# Reading an antibody interface with bacterial initiation factor 1

The target is translational initiation factor 1 from bacteria, and the binder is an antibody Fv, made of VH and VL domains.

Target sequence: MEIFGGIVERGEVSQVHQDGYIISSLDRNGIITRPIKPVGTESYKAGDRVYYFIFNDGTGRIICGM

Starting design: VH: EVQLQQSGAELVRAGSSVKMSCKASGYTFTDYYMNWVKQRPGQGLEWIGYIDPDNGNTKYNEKFKGKTTLTVDKSSSTAYMQLRSLTSEDSAVYFCARTSDYDSDDYKGYWGQGTTLTVSS VL: DIQMTQTTSSLSASLGDRVTISCRASQDIFNYLNWYQQKPDGTVKLLIYYSNKLQSGVPSRFSGSGSGTDYSLTISNLEQEDIATYFCQQRVVAPYTFGGGTKLEIK

In silico complex, binder last:
């Protein structure tokens, strides 16, 4: 049986583009996200630390700044 | 117009330190990250790190941690890179380069002219 | 760290040719790839950002393409001023690594 769910992690914004943000995981070494967008309207820049979540299929969102 | 004017060539002895500069003009200095890049003779480019001039926060390539210190002076719109414990492996041209986020109307990347560092035995 | 590979280190072509320079990433970099031109005098300029977007002031004979791990820079109608070394760089995650460069010469 496959477990359905995702993870919530701490991350650092690695790259910013209108198509989304690349987040580098602070909790899992060497892990980066595909481009993801914030749940809210907050804007971020490279180096900003955030809380974010990722589902098993790689989709996810930035929750908020740390 | 955006300009990044780097300090002149340096000839220094092994074991010493050097601090080179990158003076920015033509834009709001604190709005963009300043990157530093190393190029050894006849070789490719290596990213050293960046500094956020607004708050002084840095990100370093692990290879250059302990070797380099990046700083800024907001009042003069100048970024600095200090290299310590110099060896012949540090002989290279060093570039500063501005980066911006990829947004819809953005253009990327202005580079300084480079500073040549020669480390003598 | 993400490795960027330009397998061709040197390329000879004639004026007016169409040349393609390749760059491969060790993992998906989601189009966060730049191309740079370094002239023989050492000056470096950004040509292409985000895989295929042309930097302001760069001639339209330069174009970029690719996705995932495989990217290309194409120069159509090669001119004398295009003699340079061309580098790719990923900017998806630090350290923002460069390819080894491809030196373009006129034969």
């Amino acid at each position: 049986m496959e477990i359905f769910g995702g993870i919530v992690e701490r991350g650092e914004v690695s790259q910013v583009h209108q198509d989304g943000y690349i987040i580098s995981s602070l909790d899992r070494n060497g892990i980066i996200t595909r481009p993801i967008k914030p749940v809210g309207t907050e804007s971020y820049k490279a180096g900003d630390r955030v809380y974010y979540f990722i589902f098993n299929d790689g989709t996810g969102r930035i929750i908020c700044g740390m | 117009e955006v300009q990044l004017q780097q300090s002149g060539a340096e000839l220094v002895r092994a074991g010493s330190s050097v601090k080179m500069s990158c003076k920015a003009s033509g834009y709001t200095f604190t709005d963009y990250y300043m990157n530093w890049v190393k190029q050894r003779p006849g070789q490719g480019l290596e990213w050293i790190g960046y500094i956020d001039p607004d708050n002084g926060n840095t990100k370093y390539n692990e290879k250059f941690k302990g070797k380099t210190t990046l700083t800024v002076d907001k009042s003069s719109s100048t970024a600095y890179m200090q290299l310590r414990s110099l060896t012949s492996e540090d002989s290279a041209v060093y570039f500063c380069a501005r980066t911006s986020d990829y947004d819809s109307d953005d253009y990327k990347g202005y580079w300084g002219q480079g500073t040549t560092l020669t480390v003598s035995s | 760290d993400i490795q960027m590979t330009q397998t061709t280190s040197s390329l000879s072509a004639s004026l007016g040719d169409r040349v393609t320079i390749s760059c491969r990433a060790s993992q998906d970099i989601f189009n966060y790839l730049n191309w740079y031109q370094q002239k023989p005098d050492g000056t470096v300029k950004l040509l292409i950002y985000y895989s295929n977007k042309l930097q302001s002031g760069v001639p339209s004979r330069f174009s970029g393409s690719g996705s995932g791990t495989d990217y290309s820079l194409t120069i159509s109608n090669l001119e004398q001023e295009d003699i340079a070394t061309y580098f790719c760089q990923q900017r998806v995650v630090a350290p923002y690594t460069f390819g080894g460069g491809t030196k373009l010469e006129i034969k």

The site includes strand residues E12, S14 to H17, I22, I32 and T33, and loop residues such as Q18, R34, P35, K45 and A46. Numbering runs sequentially along each chain. Binder residues carry VH or VL, and all others belong to the target.

Every structure and binding outcome here is a computed prediction, with no assay behind it. Each mutant is compared with the template, the best design up to that point.

## VH Y50L

Q: VH Y50, in CDR-H2, only grazes A46 and G47. Where does the leucine mutant stand relative to the template?

A: Ahead in predicted binding, so it becomes the template. The leucine makes no lasting contact with the target, and the contacts do not explain the gain.

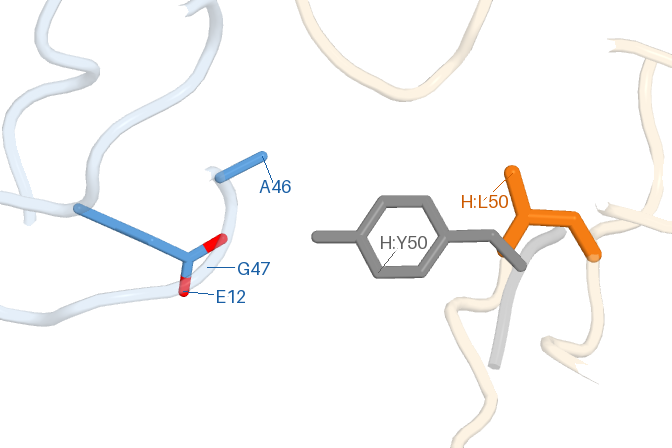
VH Y50L near E12, A46 and G47, with the old side chain gray, the new one orange and target residues blue. In every panel, a dashed line is a polar contact in that particular model; some don't hold up in repeat predictions, and the text doesn't count them.

## VL Y32S

Q: VL Y32, in CDR-L1, lies against Q15, H17 and I22 and hydrogen-bonds to H17. Is binding worse or better with serine?

A: Better, as modelled, and the mutation is kept. Serine preserves the H17 bond. VH D52 gains a salt bridge to K45, VH D101 meets V16 and VH Y102 meets Q15, while VL Q27 loses a hydrogen bond to the G30 backbone. Removing the ring may let CDR-H3 settle closer.

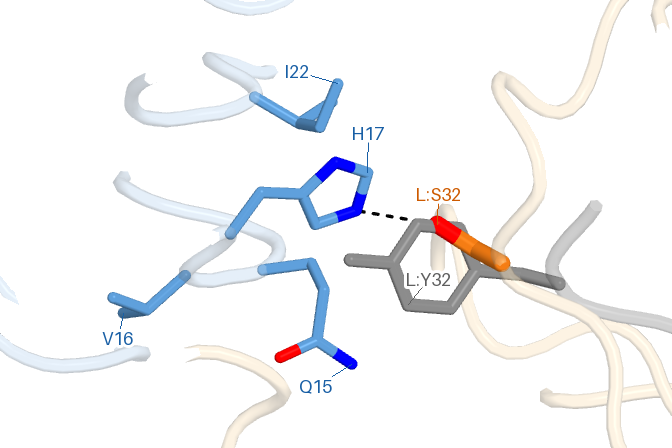
VL Y32S with Q15, V16, H17 and I22.

## VH Y102H

Q: VH Y102, in CDR-H3, rests against Q15 and H17 and shares a backbone hydrogen bond with V16. Is the histidine mutant a worse binder than the template?

A: Yes, far worse by prediction. No reliable complex emerges. The smaller, more polar ring may give too little support to the backbone pairing.

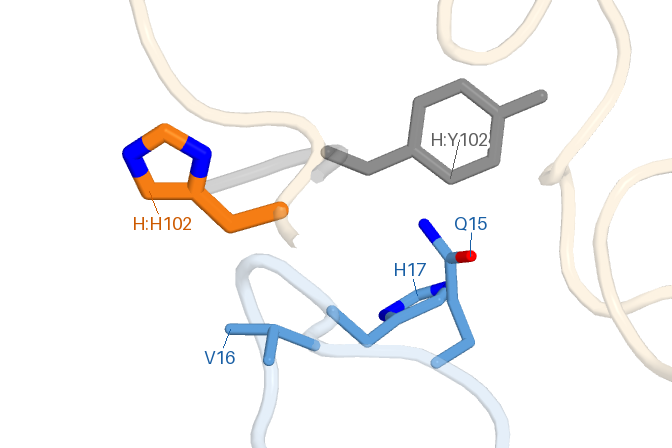
VH Y102H with Q15, V16 and H17.

## VL S32G

Q: VL S32 hydrogen-bonds to H17. With glycine there, does the mutant bind more tightly?

A: No, predicted binding is weaker. Glycine merely brushes H17. The serine's benefit therefore seems to depend on its hydroxyl as well as its small size.

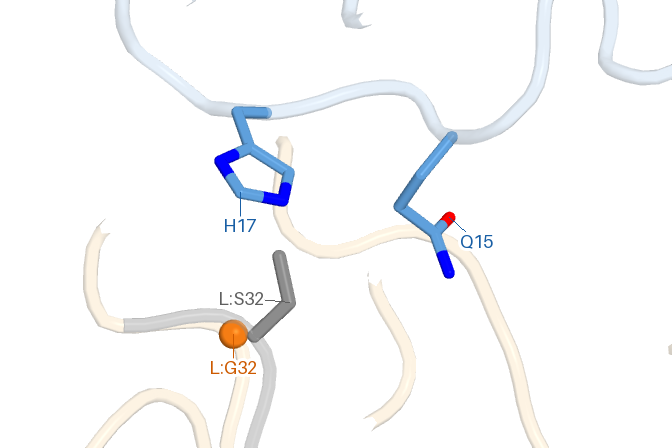
VL S32G with Q15 and H17.

## VH Y102M

Q: Methionine now replaces VH Y102, the ring against Q15 and H17. Where does this mutant stand?

A: Far behind the template in the prediction, with no dependable placement on the target. A flexible hydrophobic chain, like histidine, apparently cannot reproduce the fit of tyrosine's broad ring.

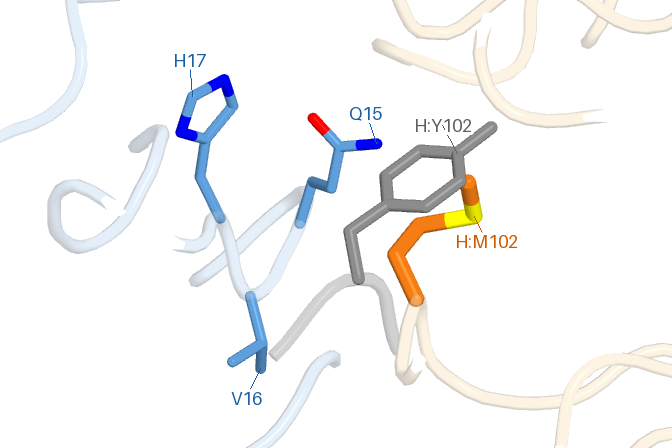
VH Y102M with Q15, V16 and H17.

## VL Y96Q

Q: VL Y96, in CDR-L3, hydrogen-bonds to the backbone of S14. Is binding worse or better with glutamine?

A: Much worse, as computed. Glutamine holds no steady contact, and a new bond from VL S32 to Q15 does not compensate. Tyrosine's length and rigidity probably deliver the hydrogen-bonding group to the right spot.

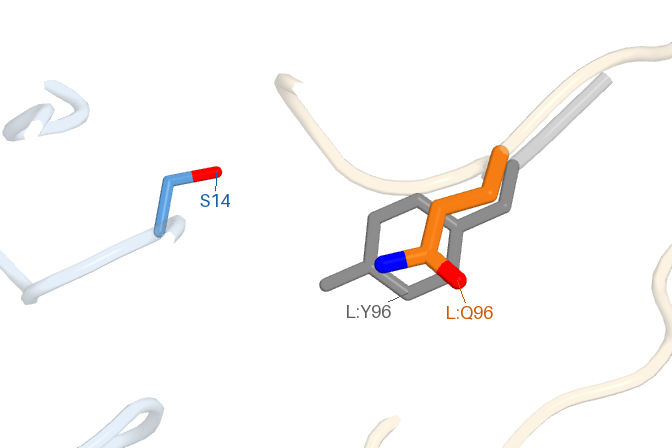
VL Y96Q with S14.

## VH D101V

Q: VH D101, in CDR-H3, sits against the hydrophobic V16. Is the valine mutant a worse binder?

A: Yes, it is predicted to be far worse, and its docking is uncertain. Pairing two valines sounds sensible, but the aspartate may be shaping the loop, a role its V16 contact would not reveal.

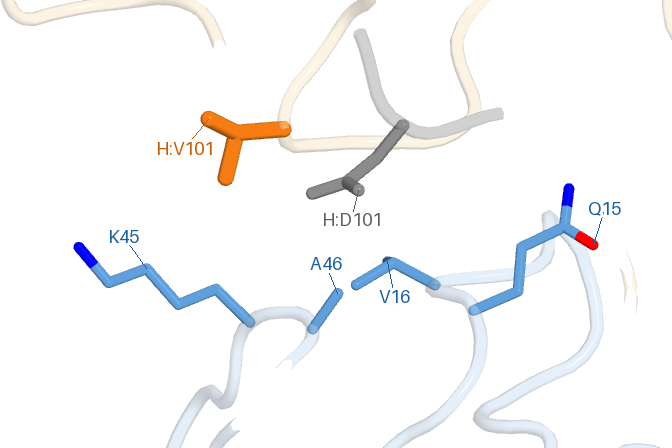
VH D101V with Q15, V16, K45 and A46.

## VH S104L

Q: VH S104, also in CDR-H3, only skims Q18. Does the leucine mutant bind more tightly?

A: No, modelled binding is much weaker. Leucine finds no stable partner, and VL Y50 loses its hydrogen bond to H17. Extra bulk may disturb the neighboring loops.

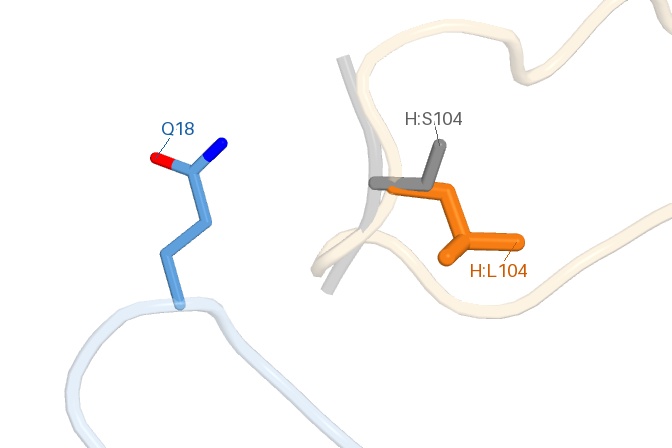
VH S104L with Q18.

## VH D105Y

Q: VH D105, in CDR-H3, hydrogen-bonds to Q18. Where does the tyrosine mutant stand?

A: Far behind in predicted binding, without a trustworthy bound arrangement. A short carboxylate suits a glutamine's amide, whereas tyrosine would probably put its hydroxyl elsewhere and crowd the loop.

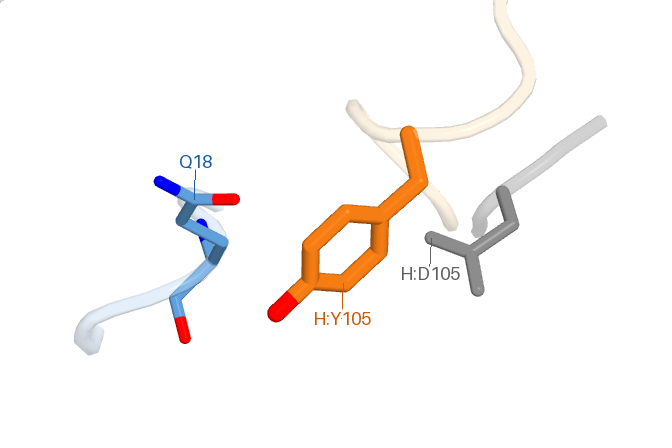
VH D105Y with Q18.

## VH D101E

Q: Glutamate keeps the charge of VH D101, the neighbor of V16, and adds a methylene. Is binding worse or better?

A: Far worse in the prediction, which cannot place the binder reliably. Taken with valine, this suggests that the position needs both aspartate's carboxylate and its short reach.

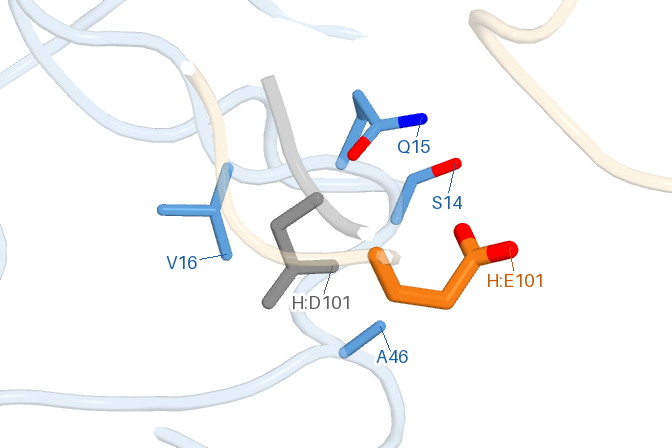
VH D101E overlaid on the template's pose, with S14, Q15, V16 and A46.

## VL S32Q

Q: Glutamine, also able to hydrogen-bond, replaces VL S32, the partner of H17. Is this mutant a worse binder?

A: Yes, far worse as modelled, with no convincing complex. Size alone cannot explain it, since the larger tyrosine was accommodated. Both serine and tyrosine offer H17 a hydroxyl, which a flexible amide may imitate poorly.

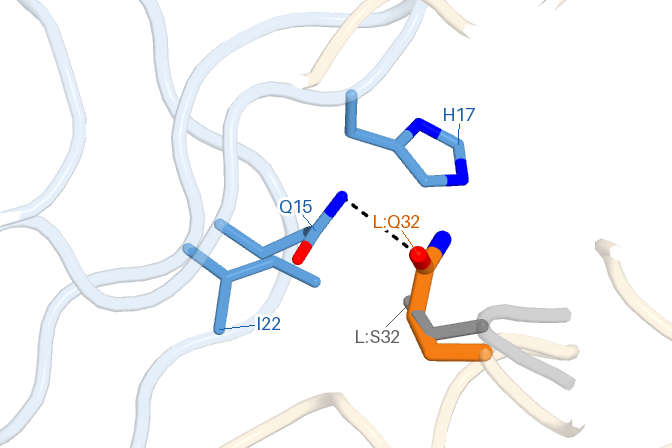
VL S32Q with Q15, H17 and I22.

## VH D105P

Q: Proline replaces VH D105, which hydrogen-bonds to Q18. Does the mutant bind more tightly?

A: No, computed binding is weaker, though the drop is smaller than with tyrosine. Proline keeps no consistent target contact. Losing the Q18 bond plausibly costs both mutants, with tyrosine paying extra for its bulk.

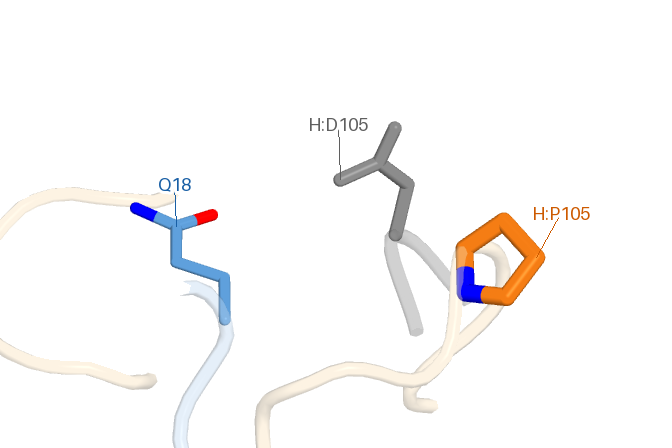
VH D105P with Q18.

## VH D103I

Q: VH D103, in CDR-H3, lies against V16. Where does the isoleucine mutant stand?

A: Far behind by prediction, and its position on the target is unresolved. A bulky, branched hydrophobic group may fit badly in this stretch of loop, even beside a valine.

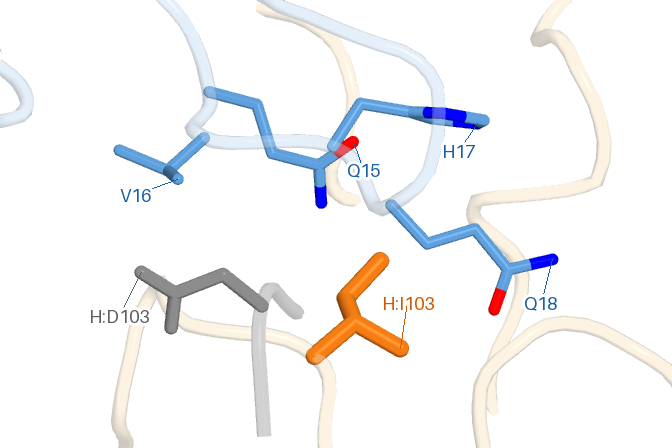
VH D103I with Q15, V16, H17 and Q18.

## VH D103S

Q: Serine now replaces the same VH D103 beside V16. Is binding worse or better?

A: Far better, as predicted, and this mutant becomes the template. The serine makes only glancing contact with V16, H17 and Q18, but VH Y102 gains a backbone-to-backbone hydrogen bond with Q18. A small, neutral, polar residue probably lets the loop lie along the target in a way that aspartate and isoleucine hinder.

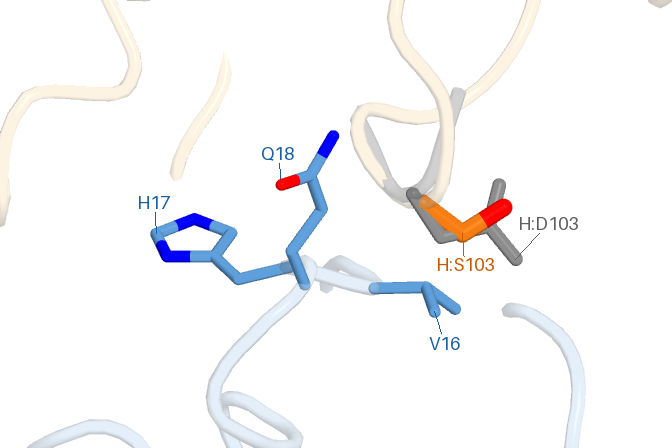
VH D103S with V16, H17 and Q18.

## VL Y50W

Q: VL Y50, in CDR-L2, both leans on H17 and hydrogen-bonds to it. Is the tryptophan mutant a worse binder?

A: Yes, far worse in the model, which settles on no clear binding mode. Tryptophan is aromatic too, but it is wider and lacks the hydroxyl, so it probably cannot do both jobs.

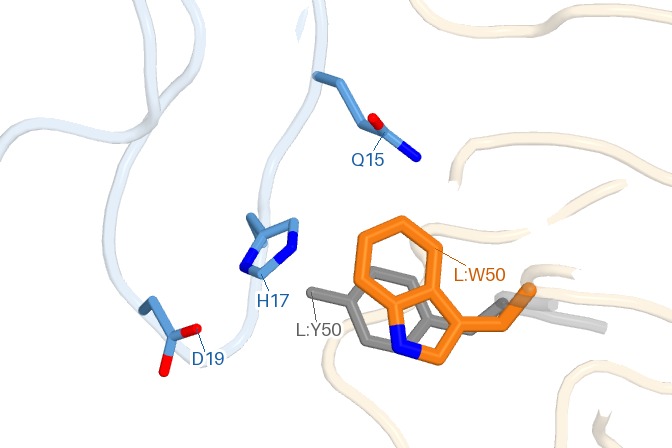
VL Y50W with Q15, H17 and D19.

## VH D101E with VH S103 in place

Q: VH D101 still rests against V16, but its loop now carries VH S103. Does the glutamate mutant bind more tightly in this setting?

A: No, predicted binding is again much weaker, with no reliable docking. The preference for aspartate seems independent of the nearby mutation.

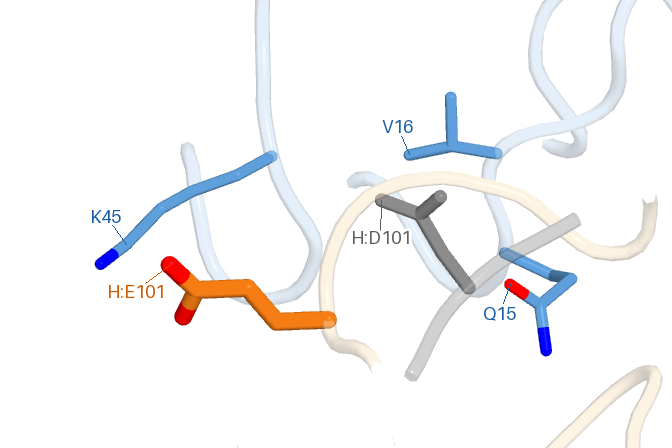
VH D101E overlaid on the template's pose, with Q15, V16 and K45.

## VH K59P

Q: VH K59, in CDR-H2, forms a salt bridge with E12. Where does the proline mutant stand?

A: Behind the template, as computed. Proline has no persistent target contact. VH S103 gains a backbone bond with V16, while VH Y102 loses its backbone bond with Q18. The cost may come from the missing charge pair, from proline's constraint on the backbone, or from both.

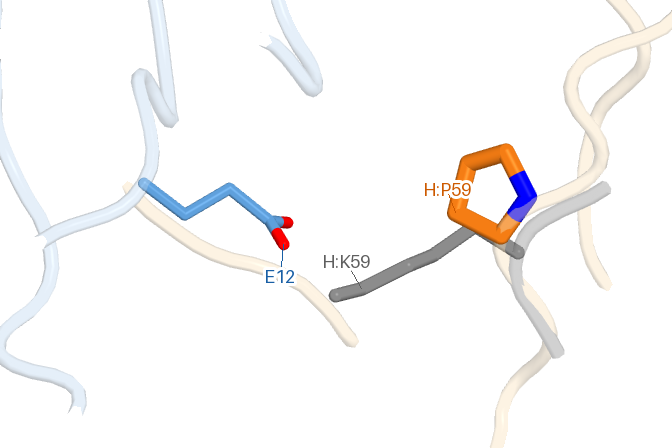
VH K59P with E12.

## What this target wants from a binder

The best design carries VH Y50L, VL Y32S and VH D103S. It is predicted to bind far better than the starting design, and its interface is modelled with confidence.

Final design: VH: EVQLQQSGAELVRAGSSVKMSCKASGYTFTDYYMNWVKQRPGQGLEWIGLIDPDNGNTKYNEKFKGKTTLTVDKSSSTAYMQLRSLTSEDSAVYFCARTSDYSSDDYKGYWGQGTTLTVSS VL: DIQMTQTTSSLSASLGDRVTISCRASQDIFNSLNWYQQKPDGTVKLLIYYSNKLQSGVPSRFSGSGSGTDYSLTISNLEQEDIATYFCQQRVVAPYTFGGGTKLEIK

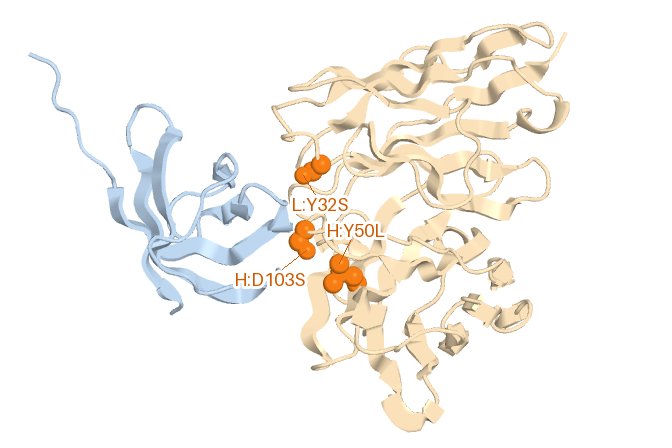
The final complex, with the target pale blue, the binder pale orange and the side chains that differ from the start as orange spheres.

The predictions favor a binder that follows the target from S14 to Q18, using backbone hydrogen bonds and precisely placed polar groups. In CDR-H3, they favor aspartate at VH 101, tyrosine at VH 102 with its backbone paired to V16 and Q18, small serines at VH 103 and 104, and aspartate at VH 105 for Q18. H17 is best served by the hydroxyls of VL S32 and VL Y50, and the S14 backbone by VL Y96.

Around this core, VH K59 and VH D52 supply opposite charges to E12 and K45, and leucine is preferred to tyrosine at VH 50. VL F30, VL V92 and VL V93 cover the patch around I22 and I32, and the backbone of VL R91 bonds to Q15. These VL residues and VH D52 are never mutated here, so their importance is inferred from contacts alone.

The predictions argue against adding hydrophobic bulk to CDR-H3, giving up the polar links to E12, S14, H17 or Q18, and assuming that a similar side chain, such as glutamate for aspartate or tryptophan for tyrosine, will do the same job.